# Side-chain changes in a minibinder against a DUF7674 domain-containing protein

The starting design is a helical minibinder of 77 residues, modelled with its second helix lying against the C-terminal region of a DUF7674 domain-containing protein from Cytophagales. Every structure and every effect on binding reported here comes from computation rather than experiment.

Target sequence: MDSKILKTLKEWLPDLIATDSTKSEYEHLKHLAEYCRYPFVKEDQAKAEQIFKIISLLYASGTLHDRNAIENEFLSVLAMDEAPSSLKMHLKAFPEKLKAAYLKTILEN

Starting design: MRRRFRRLRELLEEFAGDPGVPEDLLDFFEIFLDVFEYALERFSNSSEVTSVARRFLLNRRFRYYFYRFLRYLRENA

Predicted starting complex, target first:
Amino acid sequence: MDSKILKTLKEWLPDLIATDSTKSEYEHLKHLAEYCRYPFVKEDQAKAEQIFKIISLLYASGTLHDRNAIENEFLSVLAMDEAPSSLKMHLKAFPEKLKAAYLKTILEN
Amino acid sequence: MRRRFRRLRELLEEFAGDPGVPEDLLDFFEIFLDVFEYALERFSNSSEVTSVARRFLLNRRFRYYFYRFLRYLRENA
């Protein structure tokens, strides 16, 4: 059975995550973060914002496990070696709850 | 040893109005201010404030931009 995270990602992002995917939620979170990095975030800002909204909902409603998975597999990958302009684009696009988690990630990385 | 950000924020706003300031340096200061404000809200005692300073010094990205900022101030003071 798919986790809550994986079920939600398959339902709301079917163009990026195949319903019959056998990849783990961790692998998909990493892939989504890579999709939202420079330069791809510039090329499709609307898609990145859609992804951020979905991740934010999962983060806000999630268990400790879900929040840790999002922090470690999505936020950390998103922030890794990004230039200030890209970090600024991410923070501007983030819903408020995710902003705080991202700032924590940036400080700790 | 409370340090207020008022003078630094005023300086950064002056920099934002100066077309000679590199844009990536301005972007860095926006991020730096946001992260530091987050850290101050989270860490209310002196030992945790020291930890914030250490994290900035250990972070290669912040260290690089911080030294660029200091050089800019020295050359444009």

Along that helix, binder Asp27 and Glu30 form salt bridges with target Lys88, while binder Phe28, Ile31, Asp34, Val35 and Tyr38 cover a largely nonpolar surface that includes target Pro84, Leu87, Leu103, Ile106 and Leu107. The binder adds contacts from Arg55 and Phe56 in helix 3, Arg61 and Phe62 in the following loop, and Tyr65 in helix 4. Each variant is made from, and compared with, the best design so far, called the incumbent.

1. F28A+R61Q changes binder Phe28, which rests on target Pro84, and binder Arg61, which touches target Leu87 and hydrogen-bonds to the backbone of Ala79. On the matter of this pair, predicted binding is essentially unaffected, and the incumbent stays. Ala28 still meets target Pro84, while Gln61 lies against target Asp81 and hydrogen-bonds to the backbone of Asp81 and Glu82. The glutamine amide plausibly stands in for arginine as a donor to this target loop.

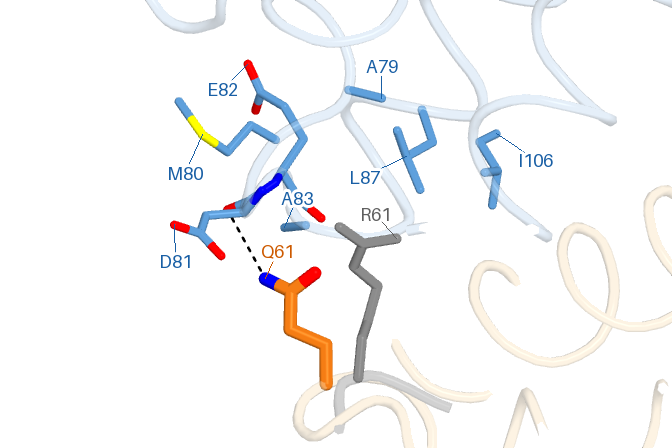
R61Q beside target Ala79 to Ala83, Leu87 and Ile106, with the old side chain gray, the new one orange and target residues blue. Here and below, any dashes link polar atoms that lie close in one sampled model; the text follows the consensus of the predictions, so the two can differ.

2. D27L+E30D+Y38F+Y65W alters both acidic partners of target Lys88, along with binder Tyr38, which contacts target Leu103 and Lys104, and binder Tyr65, which contacts target Pro84. Under these changes, predicted affinity moves downward. The variant cannot be placed reliably on the target, so its contacts are unknown. Leucine cannot keep the salt bridge of Asp27, a possible cost, although no single change is isolated.

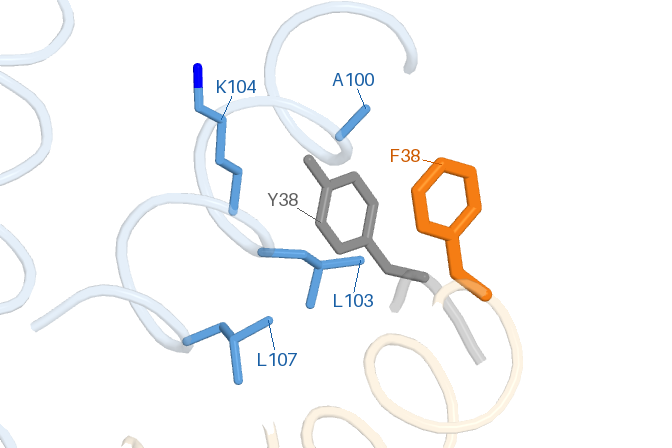
Y38F near target Ala100, Leu103, Lys104 and Leu107, with the variant laid onto the earlier design's pose.

3. F28I+A39V puts β-branched residues into helix 2, replacing a phenylalanine against target Pro84 and an alanine that only grazes target Leu107. The bottom line is poorer predicted binding. No dependable binding geometry emerges. Both new residues favor helices less than alanine does and may fit awkwardly here, but their effects cannot be separated.

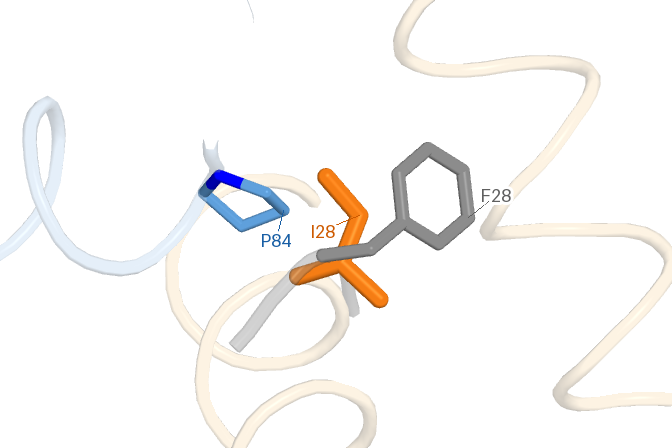
F28I beside target Pro84.

4. F28V+I31V+D34N+F62Y changes binder residues that touch, respectively, target Pro84, the Leu87 and Lys88 pair, Leu103, and Ile106. With this combination, modelled binding suffers. The arrangement of the complex becomes uncertain. Smaller nonpolar side chains, a lost charge or a new hydroxyl near target Ile106 could each contribute.

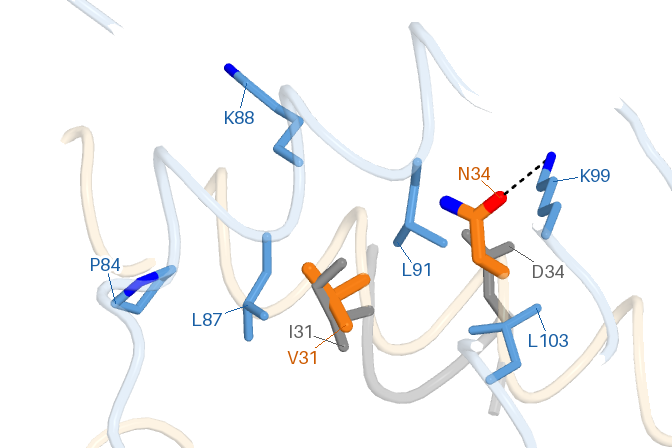
I31V+D34N with target Pro84, Leu87, Lys88, Leu91, Lys99 and Leu103.

5. D24N neutralizes a helix 2 aspartate that has only marginal contact with target Pro84. Under D24N, the expected affinity of the binder falls. The model no longer settles on a placement, and so slight an original contact does not explain the loss.

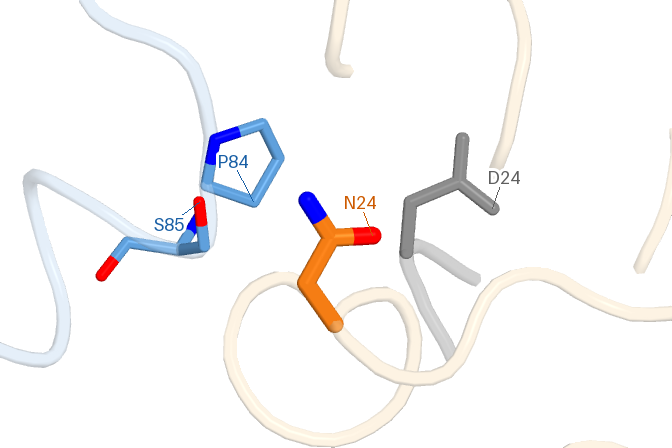
D24N near target Pro84 and Ser85, with the variant laid onto the earlier design's pose.

6. I31L+A39Q reshapes binder Ile31, which sits against target Leu87 and Lys88, and lengthens binder Ala39, at the fringe of target Leu107. The net result is weaker predicted binding. No new contacts can be assigned with confidence. Both variants that enlarge Ala39 fare worse, which may indicate limited room there, though each carries a second change.

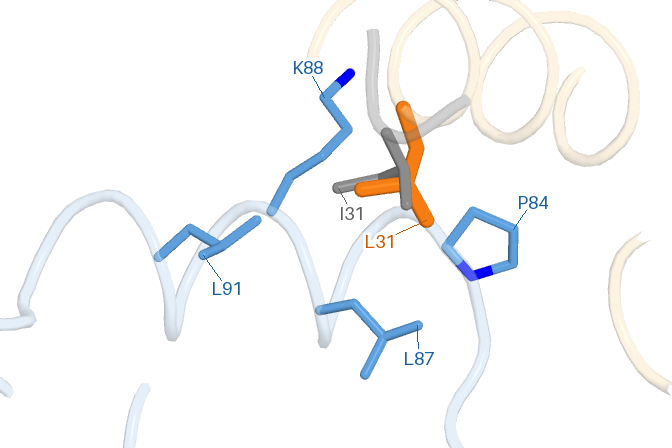
I31L among target Pro84, Leu87, Lys88 and Leu91.

7. R55F exchanges a helix 3 arginine, which leans on target Leu107, for an aromatic residue. As for its effect, computed binding suffers. The variant has no well-defined position on the target. A neighboring leucine might seem to invite phenylalanine, but the flexibility or charge of arginine may suit this site better than a rigid ring.

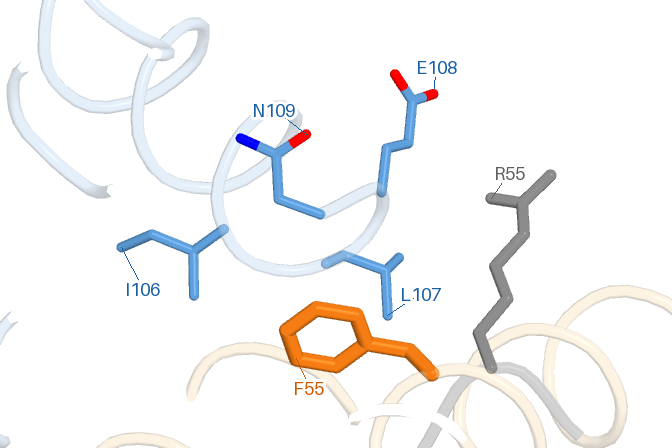
R55F near target Ile106, Leu107, Glu108 and Asn109, with the variant laid onto the earlier design's pose.

8. D27F+F62L replaces binder Asp27, which touches target Pro84 and Ser85 and pairs with Lys88, and binder Phe62, which lies on target Ile106. Under this pair, predicted affinity declines. The binding geometry is unresolved. As in variant 2, a hydrophobic residue at position 27 forfeits a salt bridge, although losing the ring at position 62 may matter as well.

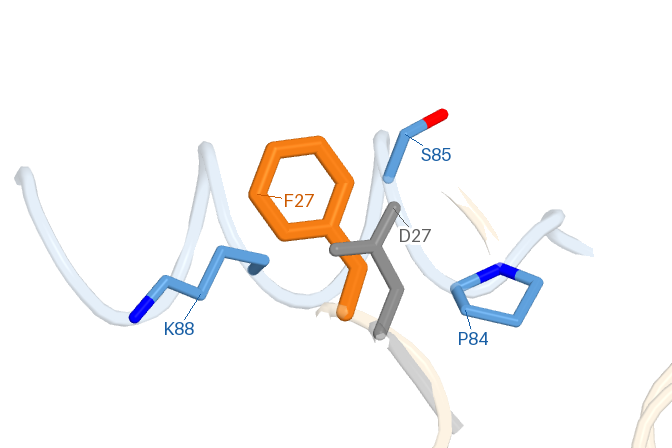
D27F beside target Pro84, Ser85 and Lys88.

9. D24V+Y38D changes binder Asp24, just within reach of target Pro84, and binder Tyr38, which covers target Leu103 and Lys104. The upshot is poorer modelled binding. No trustworthy complex is obtained. A short, charged aspartate is probably a poor substitute for a ring on this surface, but variant 5 shows that changing Asp24 can be costly by itself.

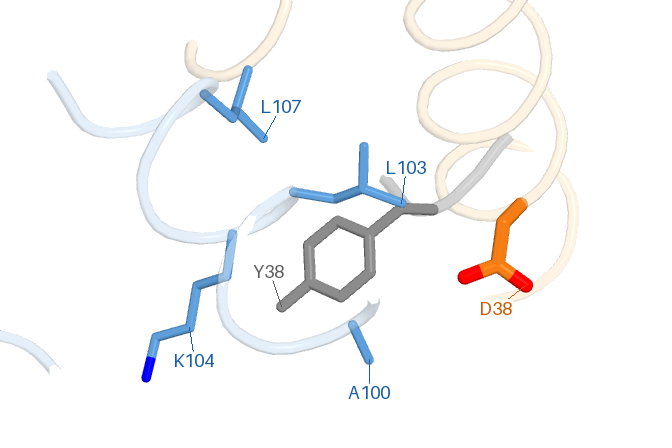
Y38D near target Ala100, Leu103, Lys104 and Leu107, with the variant laid onto the earlier design's pose.

10. Y65I replaces the helix 4 tyrosine that rests against target Pro84. In the case of Y65I, predicted binding suffers, and the starting design remains the incumbent. Where Ile65 would lie on the target is uncertain. Aromatic rings often stack well on proline, and a branched aliphatic side chain probably cannot reproduce that fit.

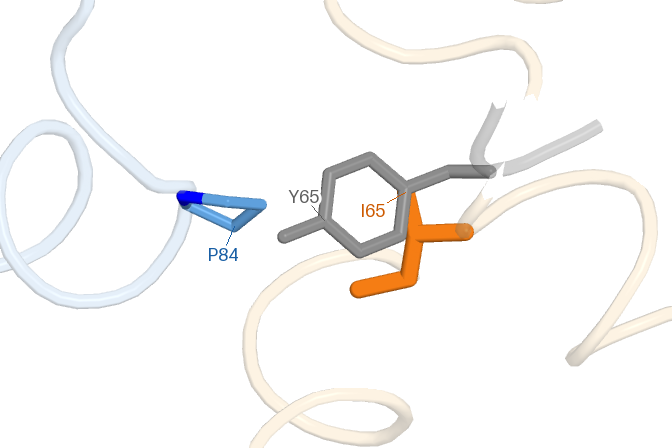
Y65I beside target Pro84.

11. R54L substitutes leucine for a helix 3 arginine that has no persistent contact with the target. Under R54L, predicted affinity moves upward, and this variant becomes the incumbent. Leu54 makes no lasting contact either, and the packing of binder Val35 on target Ile106 and of binder Arg55 on target Leu107 is lost. The contacts do not explain the gain, which may arise within the binder's own fold.

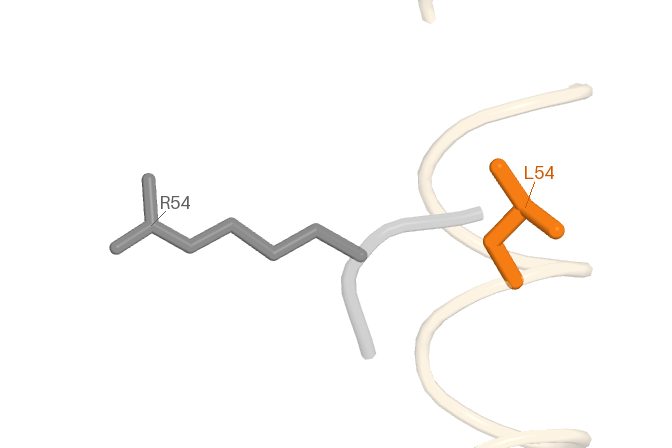
R54L, with the old binder laid onto the new pose and no target residue close enough to be drawn.

12. E10R+V21I+I31V+D34E combines two changes away from the interface, in helix 1 and a loop, with two in helix 2. In the incumbent, binder Ile31 touches target Pro84, Leu87 and Leu91, and binder Asp34 touches target Leu103. The bottom line is improved predicted binding, and all four changes are carried forward. Binder Arg10 and Ile21 form no steady contacts, while Val31 meets target Leu87, Lys88 and Leu91. Binder Glu34 lies against target Leu91 and Leu103 and gains a salt bridge with Lys99. The longer reach of glutamate is an attractive explanation, but it is not tested alone. I31V also appears in the weaker variant 4, so its own contribution is unclear.

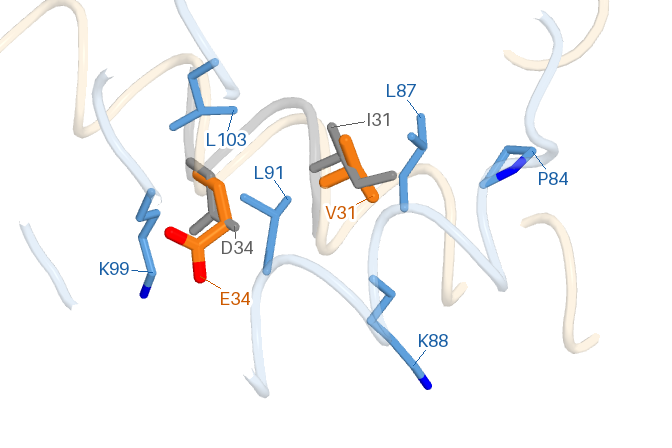
I31V+D34E with target Pro84, Leu87, Lys88, Leu91, Lys99 and Leu103.

13. V52M+R55W+F56Y+Y65L enlarges three helix 3 residues and replaces the tyrosine on target Pro84. Beforehand, binder Val52 sits against target Leu107, binder Arg55 skims the same residue, and binder Phe56 lightly brushes target Ile106 and Leu107. With these changes, computed binding suffers severely, and the incumbent is kept. No reliable placement is found. Crowding around target Leu107 may be responsible, as may removal of the ring at position 65, which is unfavorable alone in variant 10.

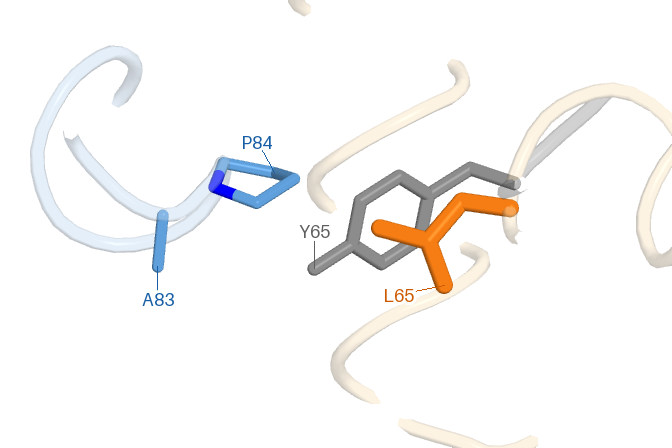
Y65L beside target Ala83 and Pro84.

14. Y38N shortens binder Tyr38, which in the incumbent spans target Ala100, Leu103, Lys104 and Leu107. Under Y38N, modelled affinity drops sharply. Asn38 retains only target Leu103, and closer contact of binder Arg55 and Phe56 with target Leu107 does not compensate. This single change suggests that broad coverage of the target helix by a large ring is a major part of the interface, consistent with variant 9.

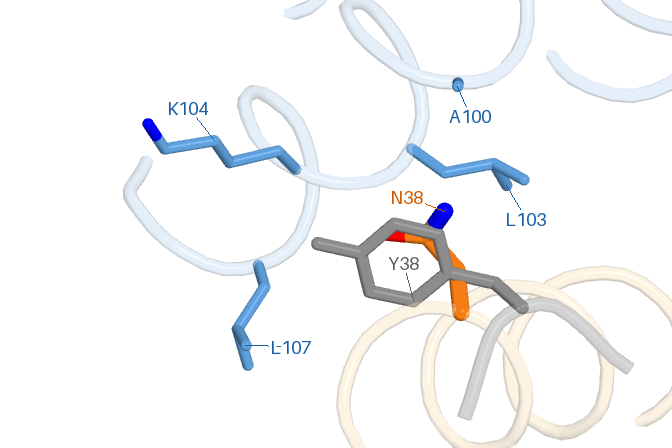
Y38N with target Ala100, Leu103, Lys104 and Leu107.

15. R42Y places a tyrosine one turn beyond binder Tyr38, where the arginine does not steadily engage the target. The net result is poorer predicted binding, so Arg42 is retained. Tyr42 does reach target Ala100, but an added contact does not account for a loss. The arginine may contribute through its charge or through interactions within the binder.

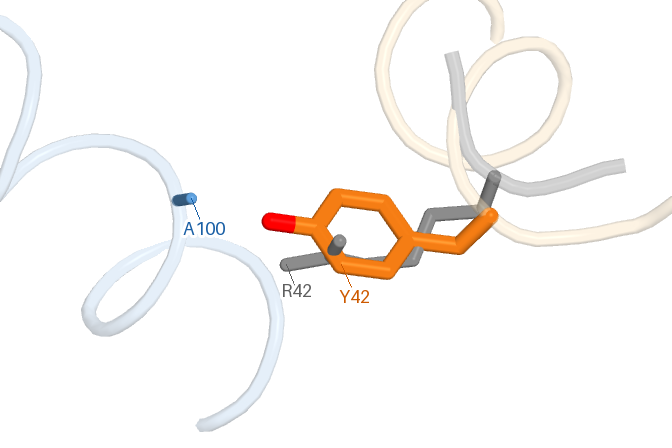
R42Y beside target Ala100.

16. R4L+E30F changes binder Arg4, in helix 1 and off the interface, and binder Glu30, which in the incumbent touches target Lys88 but no longer forms a salt bridge with it. On the matter of this pair, predicted binding improves, and the variant becomes the incumbent. Leu4 has no stable contact with the target, whereas Phe30 lies against target Lys88 and Lys92. The ring probably covers the aliphatic stems of these lysines while binder Asp27 supplies the charge partner for target Lys88. An indirect contribution from R4L cannot be excluded.

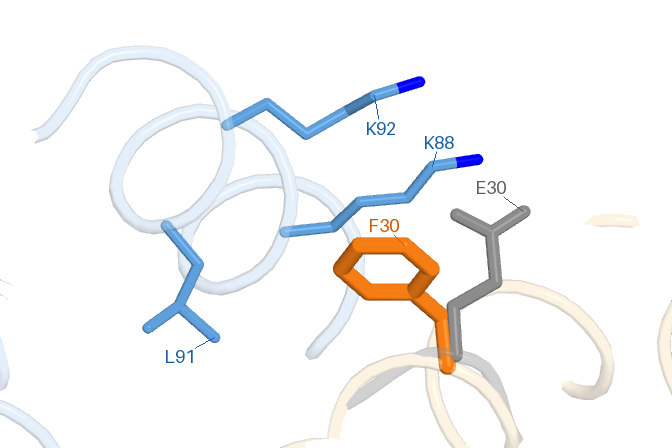
E30F with target Lys88, Leu91 and Lys92.

The best design overall is variant 16, which carries R4L+E10R+V21I+E30F+I31V+D34E+R54L. It is predicted to bind far better than the starting design, and its interface is modelled with confidence.

Final design: MRRLFRRLRRLLEEFAGDPGIPEDLLDFFFVFLEVFEYALERFSNSSEVTSVALRFLLNRRFRYYFYRFLRYLRENA

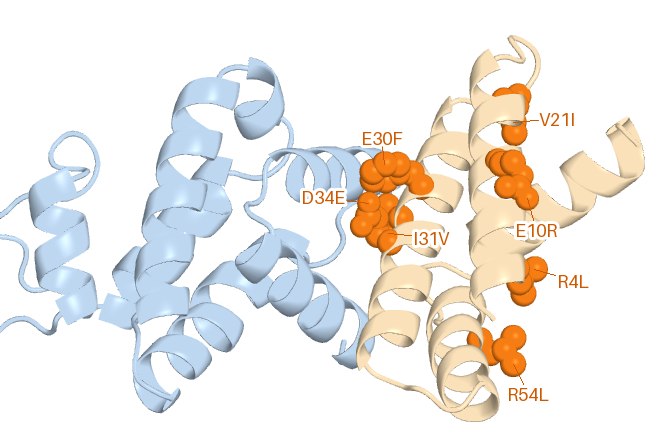
The whole final complex, with the target pale blue, the binder pale orange and side chains that differ from the start as orange spheres.

Against this target, the predictions favor a binder helix that covers the leucine-rich surface and pairs acids with the flanking lysines: binder Asp27 with target Lys88, and binder Glu34 with target Lys99. Compact nonpolar residues at binder positions 31, 35 and 52 meet target Leu87, Leu91 and Leu107. Aromatic rings surround them, with binder Tyr38 across target Ala100 to Leu107, binder Tyr65 and Phe28 on target Pro84, binder Phe62 on target Leu87 and Ile106, and binder Phe30 on target Lys88 and Lys92. A hydrogen-bond donor at binder position 61 engages the target's loop backbone. Among these residues, single changes support Tyr38 and Tyr65 most directly, while Phe28 can give way to alanine, at least alongside R61Q.

The predictions disfavor a small polar residue at binder position 38, an aliphatic one at 65, aromatic residues at 42 or 55, and loss of Asp24. Less certainly, they also disfavor a hydrophobic residue at 27 and added bulk at 39. Away from the interface they favor leucine over arginine at 54, so positions that do not touch the target also deserve attention.